The binder covered a mixed surface of loops and helices on a bacterial phosphoadenosine phosphosulfate reductase. A patch of methionine, tryptophan, tyrosine and proline offered nonpolar packing, while arginines, lysines and a few aspartates supplied charge.

The target sequence was: MTVIPIQTLSPFDEIRQNIADEYLSMAQHYPWIVTFSGGKDSTLVAHLVFEMLLLLPPSLRQRNVYFVSNDTLVESPLVVQHMRNALNTILNAAEIFRLPVTGEVTVPKLQETFWTLLIGKGYPTPNRSMRWCTDRLKIQPTSGYIKQKVDENGAAIIVLGVRKDESSTRKASIERHQNLENSNLTPHNDLPNAFVYRPIVDLSTDDVWEFLATNNPPWGGTHGDLIRLYREAAGGECPIVLSQEEAPGCGTNSSRFGCWTCTVVNKDRSLQGFVDVGKTEFLPLIEFRDWLVEIRNKPEYRQMERRNGRVEYKNGQHIPGPFTVEARKMMLDKLLEVQAAFGAELISDKEIEWIKQTWAKDVINAHSRSKK

The starting design, a 65-residue minibinder with three helices, was: MEERLLDVVRDYSDYFDDWPDDSRIHAFSPALNSGNIDAFNIDPDDRALVERAIERVAREREAAR

In silico complex, binder last:
């Protein structure tokens, strides 16, 4: 018989009890949709939810739990590999333990990928003030999945690994969304009959890392691969000593995880960390991203006319149209060279076909129709 | 901040034909400034600000046709 050490008192005892209580509350045909990015916070939530299911008697495991990950198709290759591997490990273990757990990886529609919008339609690259990539690559695919589960079941509970301690902006947002009626669930502002549950909202970054470093996942193995991924993404620096002010998030200068194509940041930080620890195969990807940032405001790469056919100015400054067809062809040629150097797929054959169809349609319809 | 939002919305209004109304709101939401993965749940004040900016730019585009 293996002796299980008595744990010291921790905030996780209350969190574990709360997770079990919330799982057993409300109509059991309303599913839980657990968002799983493969990062530290979502991994902790996955750990606690999986653990809770194992501890429940099988007769009480009636609610379906869907682990939902999003793949933008332009994620850092090692990060997306980790996320997909972790999700598969969780789902395989859930099948062995006969848990009511299934999973889904959402992806953008073919006509709305990073490449089909940028290279196909000439969308200017995302910036800090306007992130079409977040909507099309992340929000729309995931919202579609949630809407489907609500339609099938009447309602759904979205389980998020968000914390107040991540940033002052996120803390303020969480506090505004918390239900003043002492419910752990809040209605989703945009999705009818969708509710939000935030089981780790009061944890610090240190609490999260301490748990992951000292507790093995219930699906087997250790959280060591995750800790190593964070360390390598930071160029070898230990994630436990990093401050919360360098919190994760798409499009920040502190971001260690995100799309390798992200043009919101001045310098790539996710791939550069891996290069710093010897993974030089990522250098061509970094160079391509830097080139996209370089050209986005150069007039020779942008159309004089907007998509509506007009030449527009704002305060005496020209508002450029989309990337020219010549620039888009150059982007595709360079991307294919990067793909060959990298040795793995960066753009699919279906995306290339769609881009070429979009280019052919643009030649026929040189002027977009104006609503007047 | 509202003036900066209007400028950004004007810069990207050319692409609105490709976007349903909720996509326009999501793309400009101030909640996305922090890289917040809770972007599915837009703050109502932020939503109202973005909606006003989009509506104003739409009126500007209609008047200029």

All structures and binding outcomes here are predictions, with no laboratory measurement behind them. Each mutant was made from the best design so far and compared with it.

The first mutant carried D18F, in the loop after the binder's first helix. D18 had formed salt bridges with target K121 and R307 and a hydrogen bond to Y123, while its backbone bonded to R136. Computed binding went down sharply. The mutant could not be placed reliably on the target, plausibly because a bulky, uncharged ring was a poor replacement for a carboxylate between basic side chains.

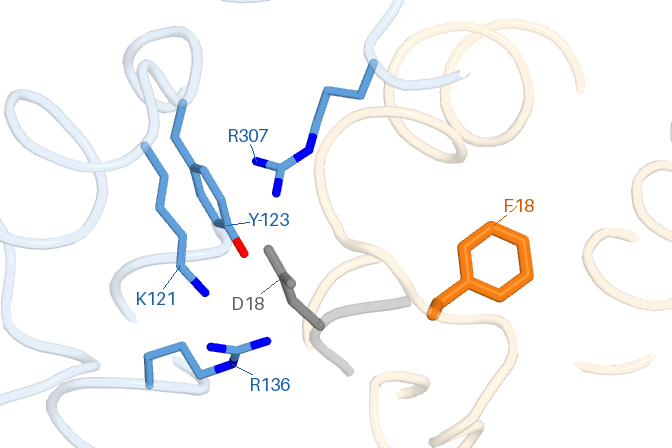
D18F is shown with the old side chain in gray, the new one in orange, and target K121, Y123, R136 and R307 in blue. Here and below, any dashes link polar atoms that lie close in one sampled model; the discussion ignores those that don't recur across predictions.

S13Y changed a first-helix serine that had only grazed target R306. The predicted effect was strongly negative, and no dependable binding arrangement emerged. The serine's sparse contacts did not explain this, although there may have been too little room for a ring.

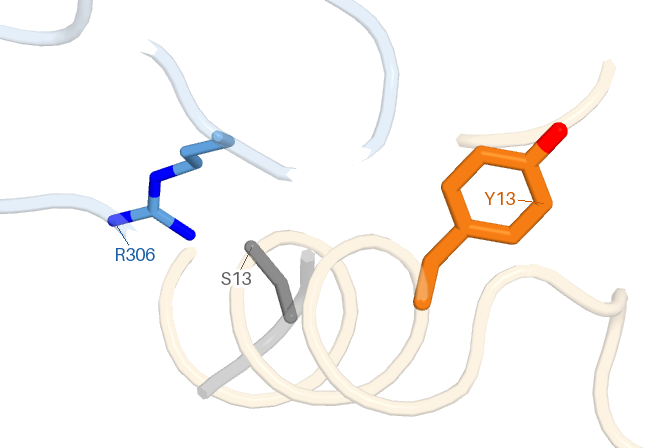
S13Y is shown beside target R306.

In the second helix, A27V replaced an alanine that rested against target M130 and shared a backbone-to-backbone hydrogen bond with R131. The modelled interaction got stronger, and the substitution was carried forward. Valine kept both contacts and also reached target W132, while binder D18 gained packing against Y123. The extra methyl groups probably filled space on the nonpolar patch without disturbing the backbone bond.

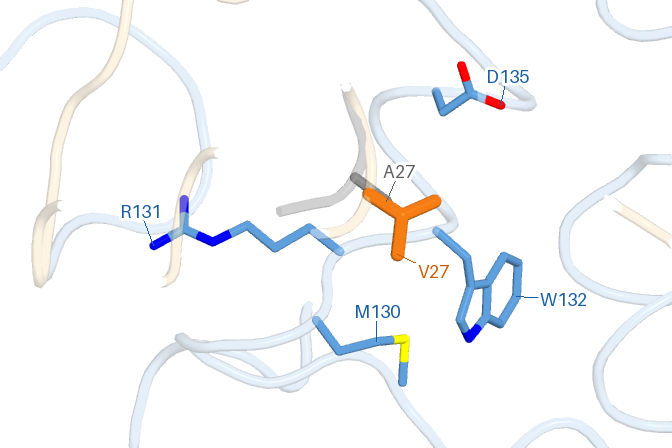
A27V is shown among target M130, R131, W132 and D135.

One turn earlier, S23N altered a serine that hydrogen-bonded to target D135 and Q140. This mutant scored far below the best design so far in predicted binding. Asparagine made neither bond and merely brushed target D190. The binder shifted, gaining contacts with target Y123 but losing those of its own Y12 with P124 and N127. Being polar was apparently insufficient when the bonding groups sat at a different distance from the backbone.

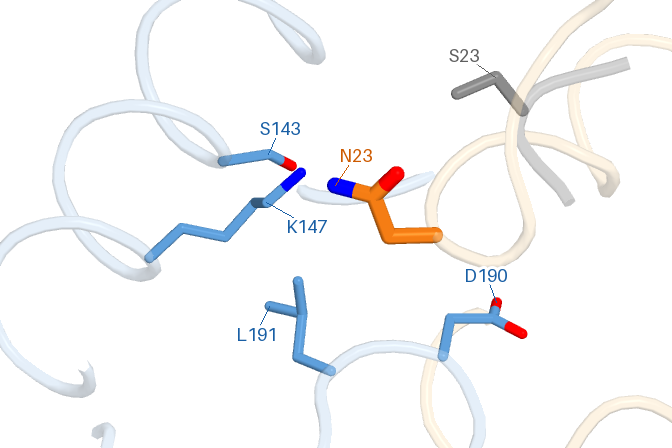
S23N is drawn with target S143, K147, D190 and L191.

R61Q removed a third-helix charge that lay near the similarly charged target R306 and R310. It was predicted to weaken binding greatly, and the binder's placement became uncertain. Relieving repulsion would ordinarily help, so the contacts did not explain the result.

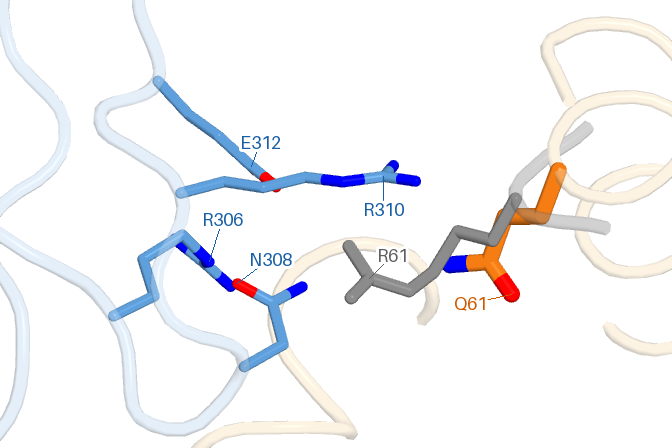
R61Q appears near target R306, N308, R310 and E312.

S23V exchanged the second-helix hydroxyl that bonded to target D135 and Q140 for a branched hydrocarbon. Computed binding went far down, with no trustworthy model of the complex. Valine's side chain cannot form hydrogen bonds, so it probably left these polar partners unsatisfied while adding bulk beside them.

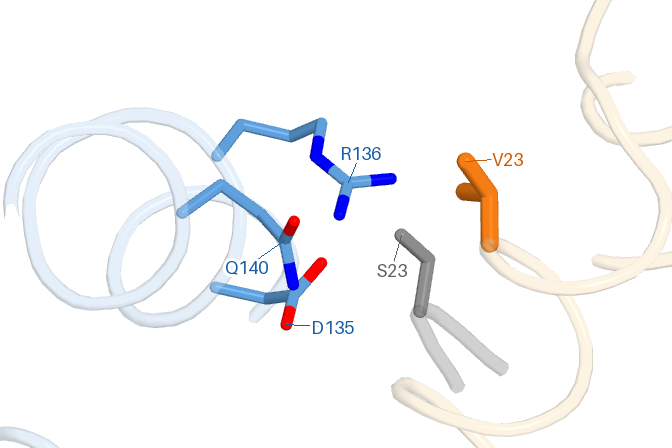
S23V is shown with target D135, R136 and Q140.

In the loop between the second and third helices, A39S changed an alanine in marginal contact with target I139. The modelled interaction stayed about the same, and alanine was retained. Serine found no lasting partner, suggesting that the choice between these small side chains mattered little.

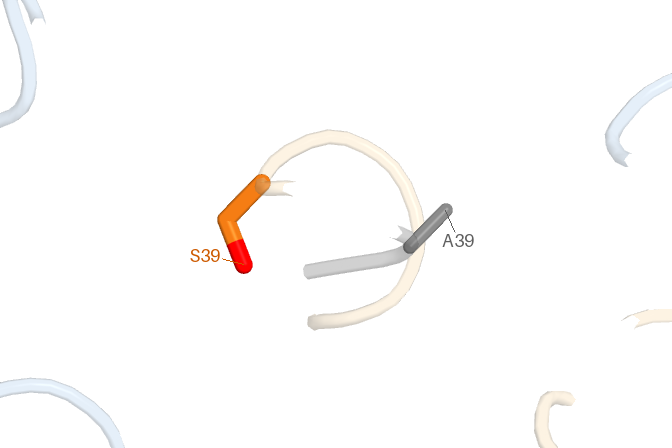
A39S is shown with no target residue close enough to be drawn.

D18E added a methylene to the loop aspartate that paired with target K121 and R307 and both bonded to and lay against Y123. The predicted effect was negative. Glutamate preserved those contacts and added a backbone hydrogen bond to R136, but binder W19 lost its packing against target W132, as did F28 against M130. Accommodating the longer acid may have pulled these aromatic residues away from the nonpolar patch.

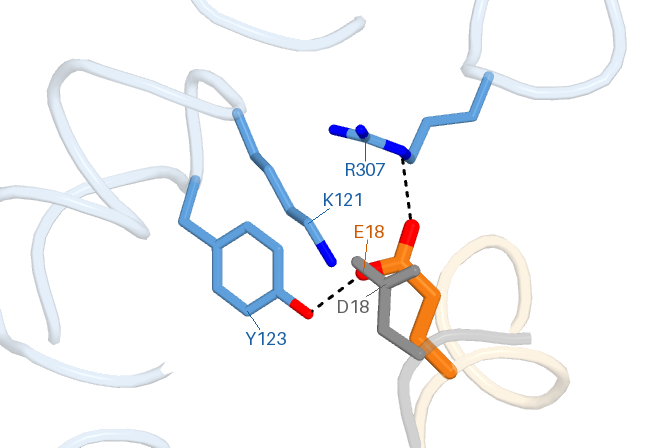
D18E is drawn beside target K121, Y123 and R307.

N41R replaced a loop asparagine that hydrogen-bonded to target H177 and N189 and also touched H188. Computed binding was essentially unchanged, and the substitution was not kept. Arginine held no consistent contact, and binder F40, I42 and P44 lost some of theirs. The asparagine's network thus seemed to contribute less than its appearance suggested, perhaps because water could satisfy the same groups.

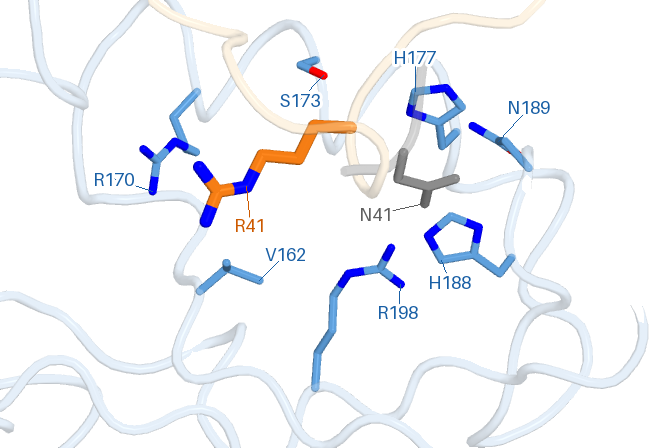
N41R is shown amid target residues including H177, H188, N189 and R198.

In the third helix, R47I changed the arginine that formed a salt bridge with target D190. The modelled interaction got much weaker. Isoleucine scarcely reached D190, and although binder F40 gained contact with target I146, the hydrogen bonds from S23 to target Q140 and from V27 to R131 disappeared. The salt bridge may have helped seat the second helix as well.

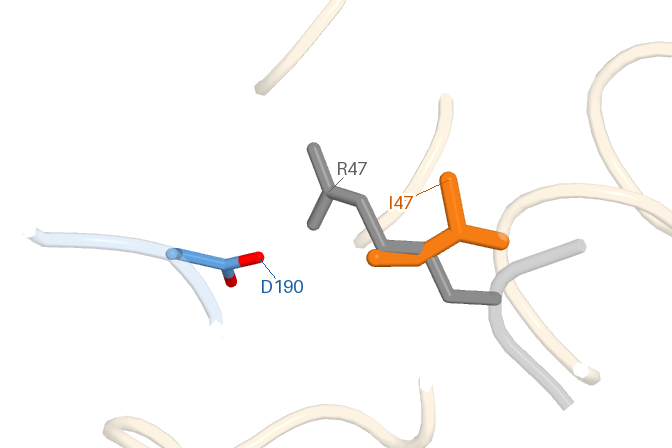
R47I appears next to target D190.

V27P put proline in place of the second-helix valine that lay against target M130 and W132 and bonded to the backbone of R131. A large drop in computed binding followed, and no reliable placement was found. Proline lacks the backbone NH that alanine and valine share, and it probably distorted the helix and its pairing with R131.

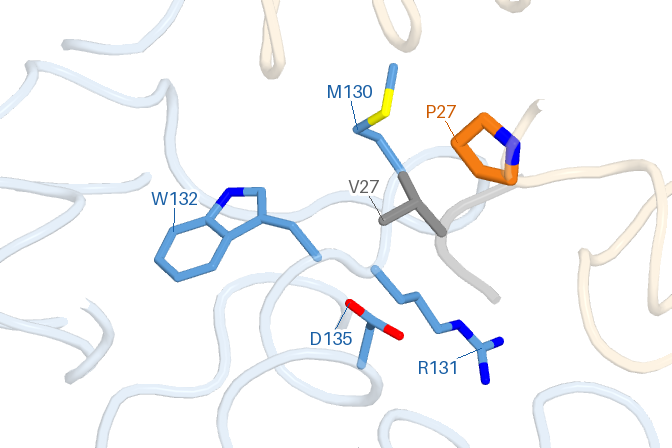
V27P is drawn with target M130, R131, W132 and D135.

Y15N removed a first-helix ring that nestled against target Y123, P124 and R307. In the prediction, this mutant scored below the best design so far. Asparagine bonded through its backbone to target R307, bonded to the backbone of P320 and touched G321, while the binder shifted and its Y12 lost contact with P124 and N127. The new polar contacts apparently could not replace a broad aromatic surface.

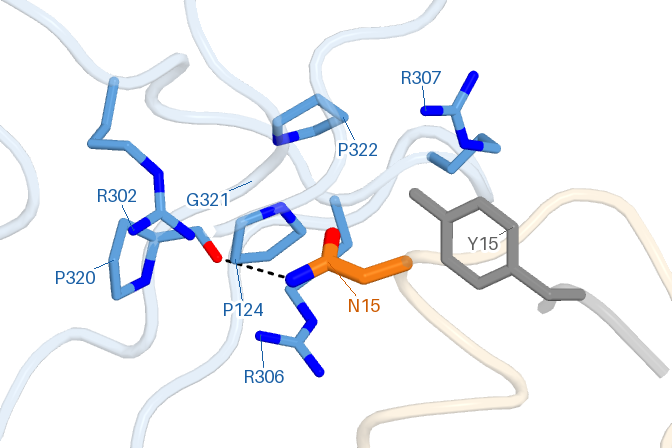
Y15N is shown near target P124, R307, P320 and G321.

S23R placed a long, positive side chain where the second-helix serine had bonded to target D135 and Q140. The predicted effect was severely negative, leaving the binding geometry unresolved. Although arginine could in principle pair with D135, this result, with those for asparagine and valine, suggested a site suited to a very small polar group.

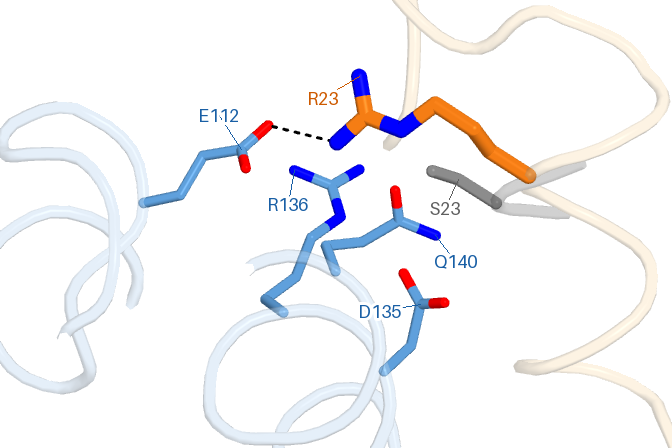
S23R appears with target E112, D135, R136 and Q140.

Also in the second helix, H26R replaced a histidine that hydrogen-bonded to target D135 and leaned on I139. Computed binding went up, and H26R joined A27V in the best design so far. Arginine kept the I139 contact and formed salt bridges with target D135 and D190, so its reach and charge probably suited this acidic spot. Elsewhere, binder D14 gained a hydrogen bond to target N308 and Y15 gained bonds to Y123 and R302, while D18 let go of K121 and Y123.

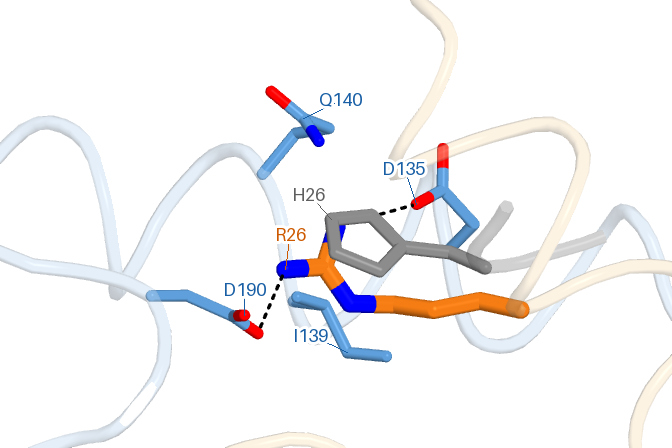
H26R is shown among target D135, I139, Q140 and D190.

R61L changed the third-helix arginine, which now formed a salt bridge with target E312 while remaining near R310. The substitution was predicted to weaken binding substantially. Leucine made no persistent contact, the binder moved, and its Y15 lost the bonds to target Y123 and R302. Losing the E312 pairing may have contributed, but glutamine had fared similarly before that bridge appeared, so the arginine's role remained partly unexplained.

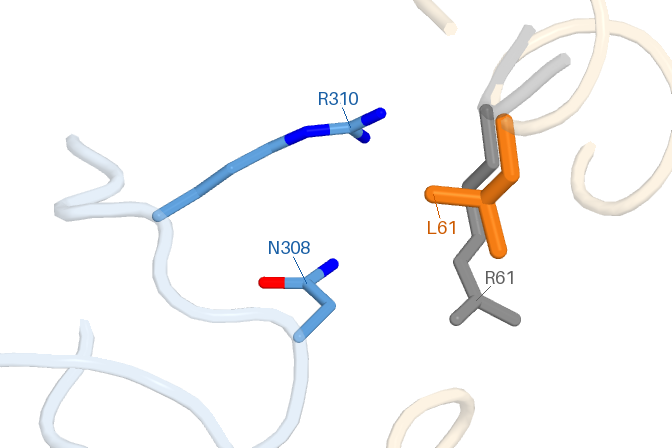
R61L is drawn beside target N308 and R310.

N41D introduced an acid at the loop position where asparagine touched target H177 and bonded to the backbone of N189. The modelled interaction held roughly level, so asparagine stayed. Aspartate hydrogen-bonded to H177 and formed a salt bridge with target R198, apparently an even trade. Together with N41R, this suggested a position tolerant of either charge.

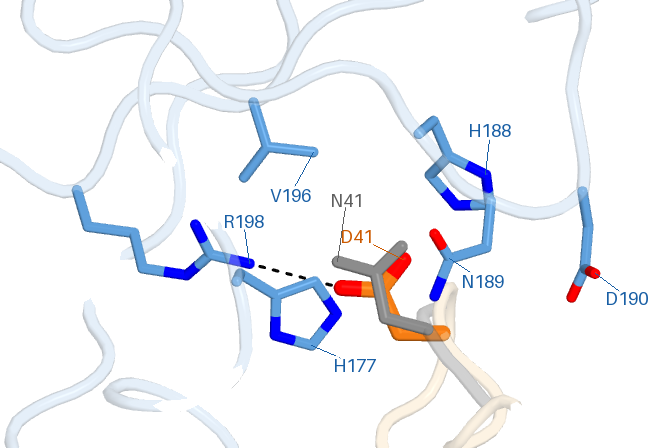
N41D appears among target H177, H188, N189, D190, V196 and R198.

D11P replaced a first-helix aspartate that formed a salt bridge with target K314 and bonded through its backbone to R306. Computed binding went down steeply, and the complex could not be modelled with confidence. Proline removed the charge and probably bent the helix, though these effects could not be separated.

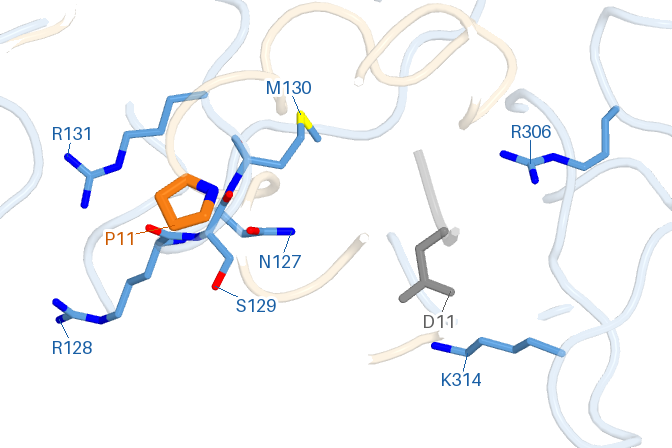
D11P is shown with target N127 through R131, R306 and K314.

The best design overall combined A27V and H26R. It scored far above the starting design in predicted binding, and its interface was modelled with confidence.

Its sequence was: MEERLLDVVRDYSDYFDDWPDDSRIRVFSPALNSGNIDAFNIDPDDRALVERAIERVAREREAAR

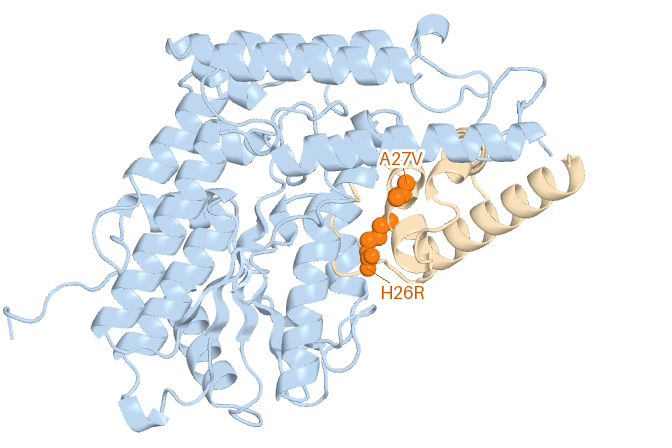
The whole final complex is shown with the target in pale blue, the binder in pale orange, and the side chains introduced by A27V and H26R as orange spheres.

Against this target, the predictions favored nonpolar cover over Y123, P124, M130 and W132. Binder Y12, Y15, F16, W19 and F28 supplied aromatic surfaces, and valine served better than alanine at position 27. Beside this patch, they favored a small serine at 23 for target D135 and Q140, arginine at 26 to span D135 and D190, and arginine at 47 for D190. Toward the target's basic loops, aspartate was preferred at binder positions 11 and 18 over the alternatives tried, although D18 no longer made steady contact in the final model. Arginine was preferred at 61 despite nearby positive charge. Binder F40 lay against target T142, I146, L160 and H188 but was never varied, while positions 39 and 41 tolerated the substitutions tested.

The predictions disfavored proline at helical positions 11 and 27, larger side chains at 13, 18 and 23, loss of the ring at 15, and neutral replacements for the arginines at 47 and 61.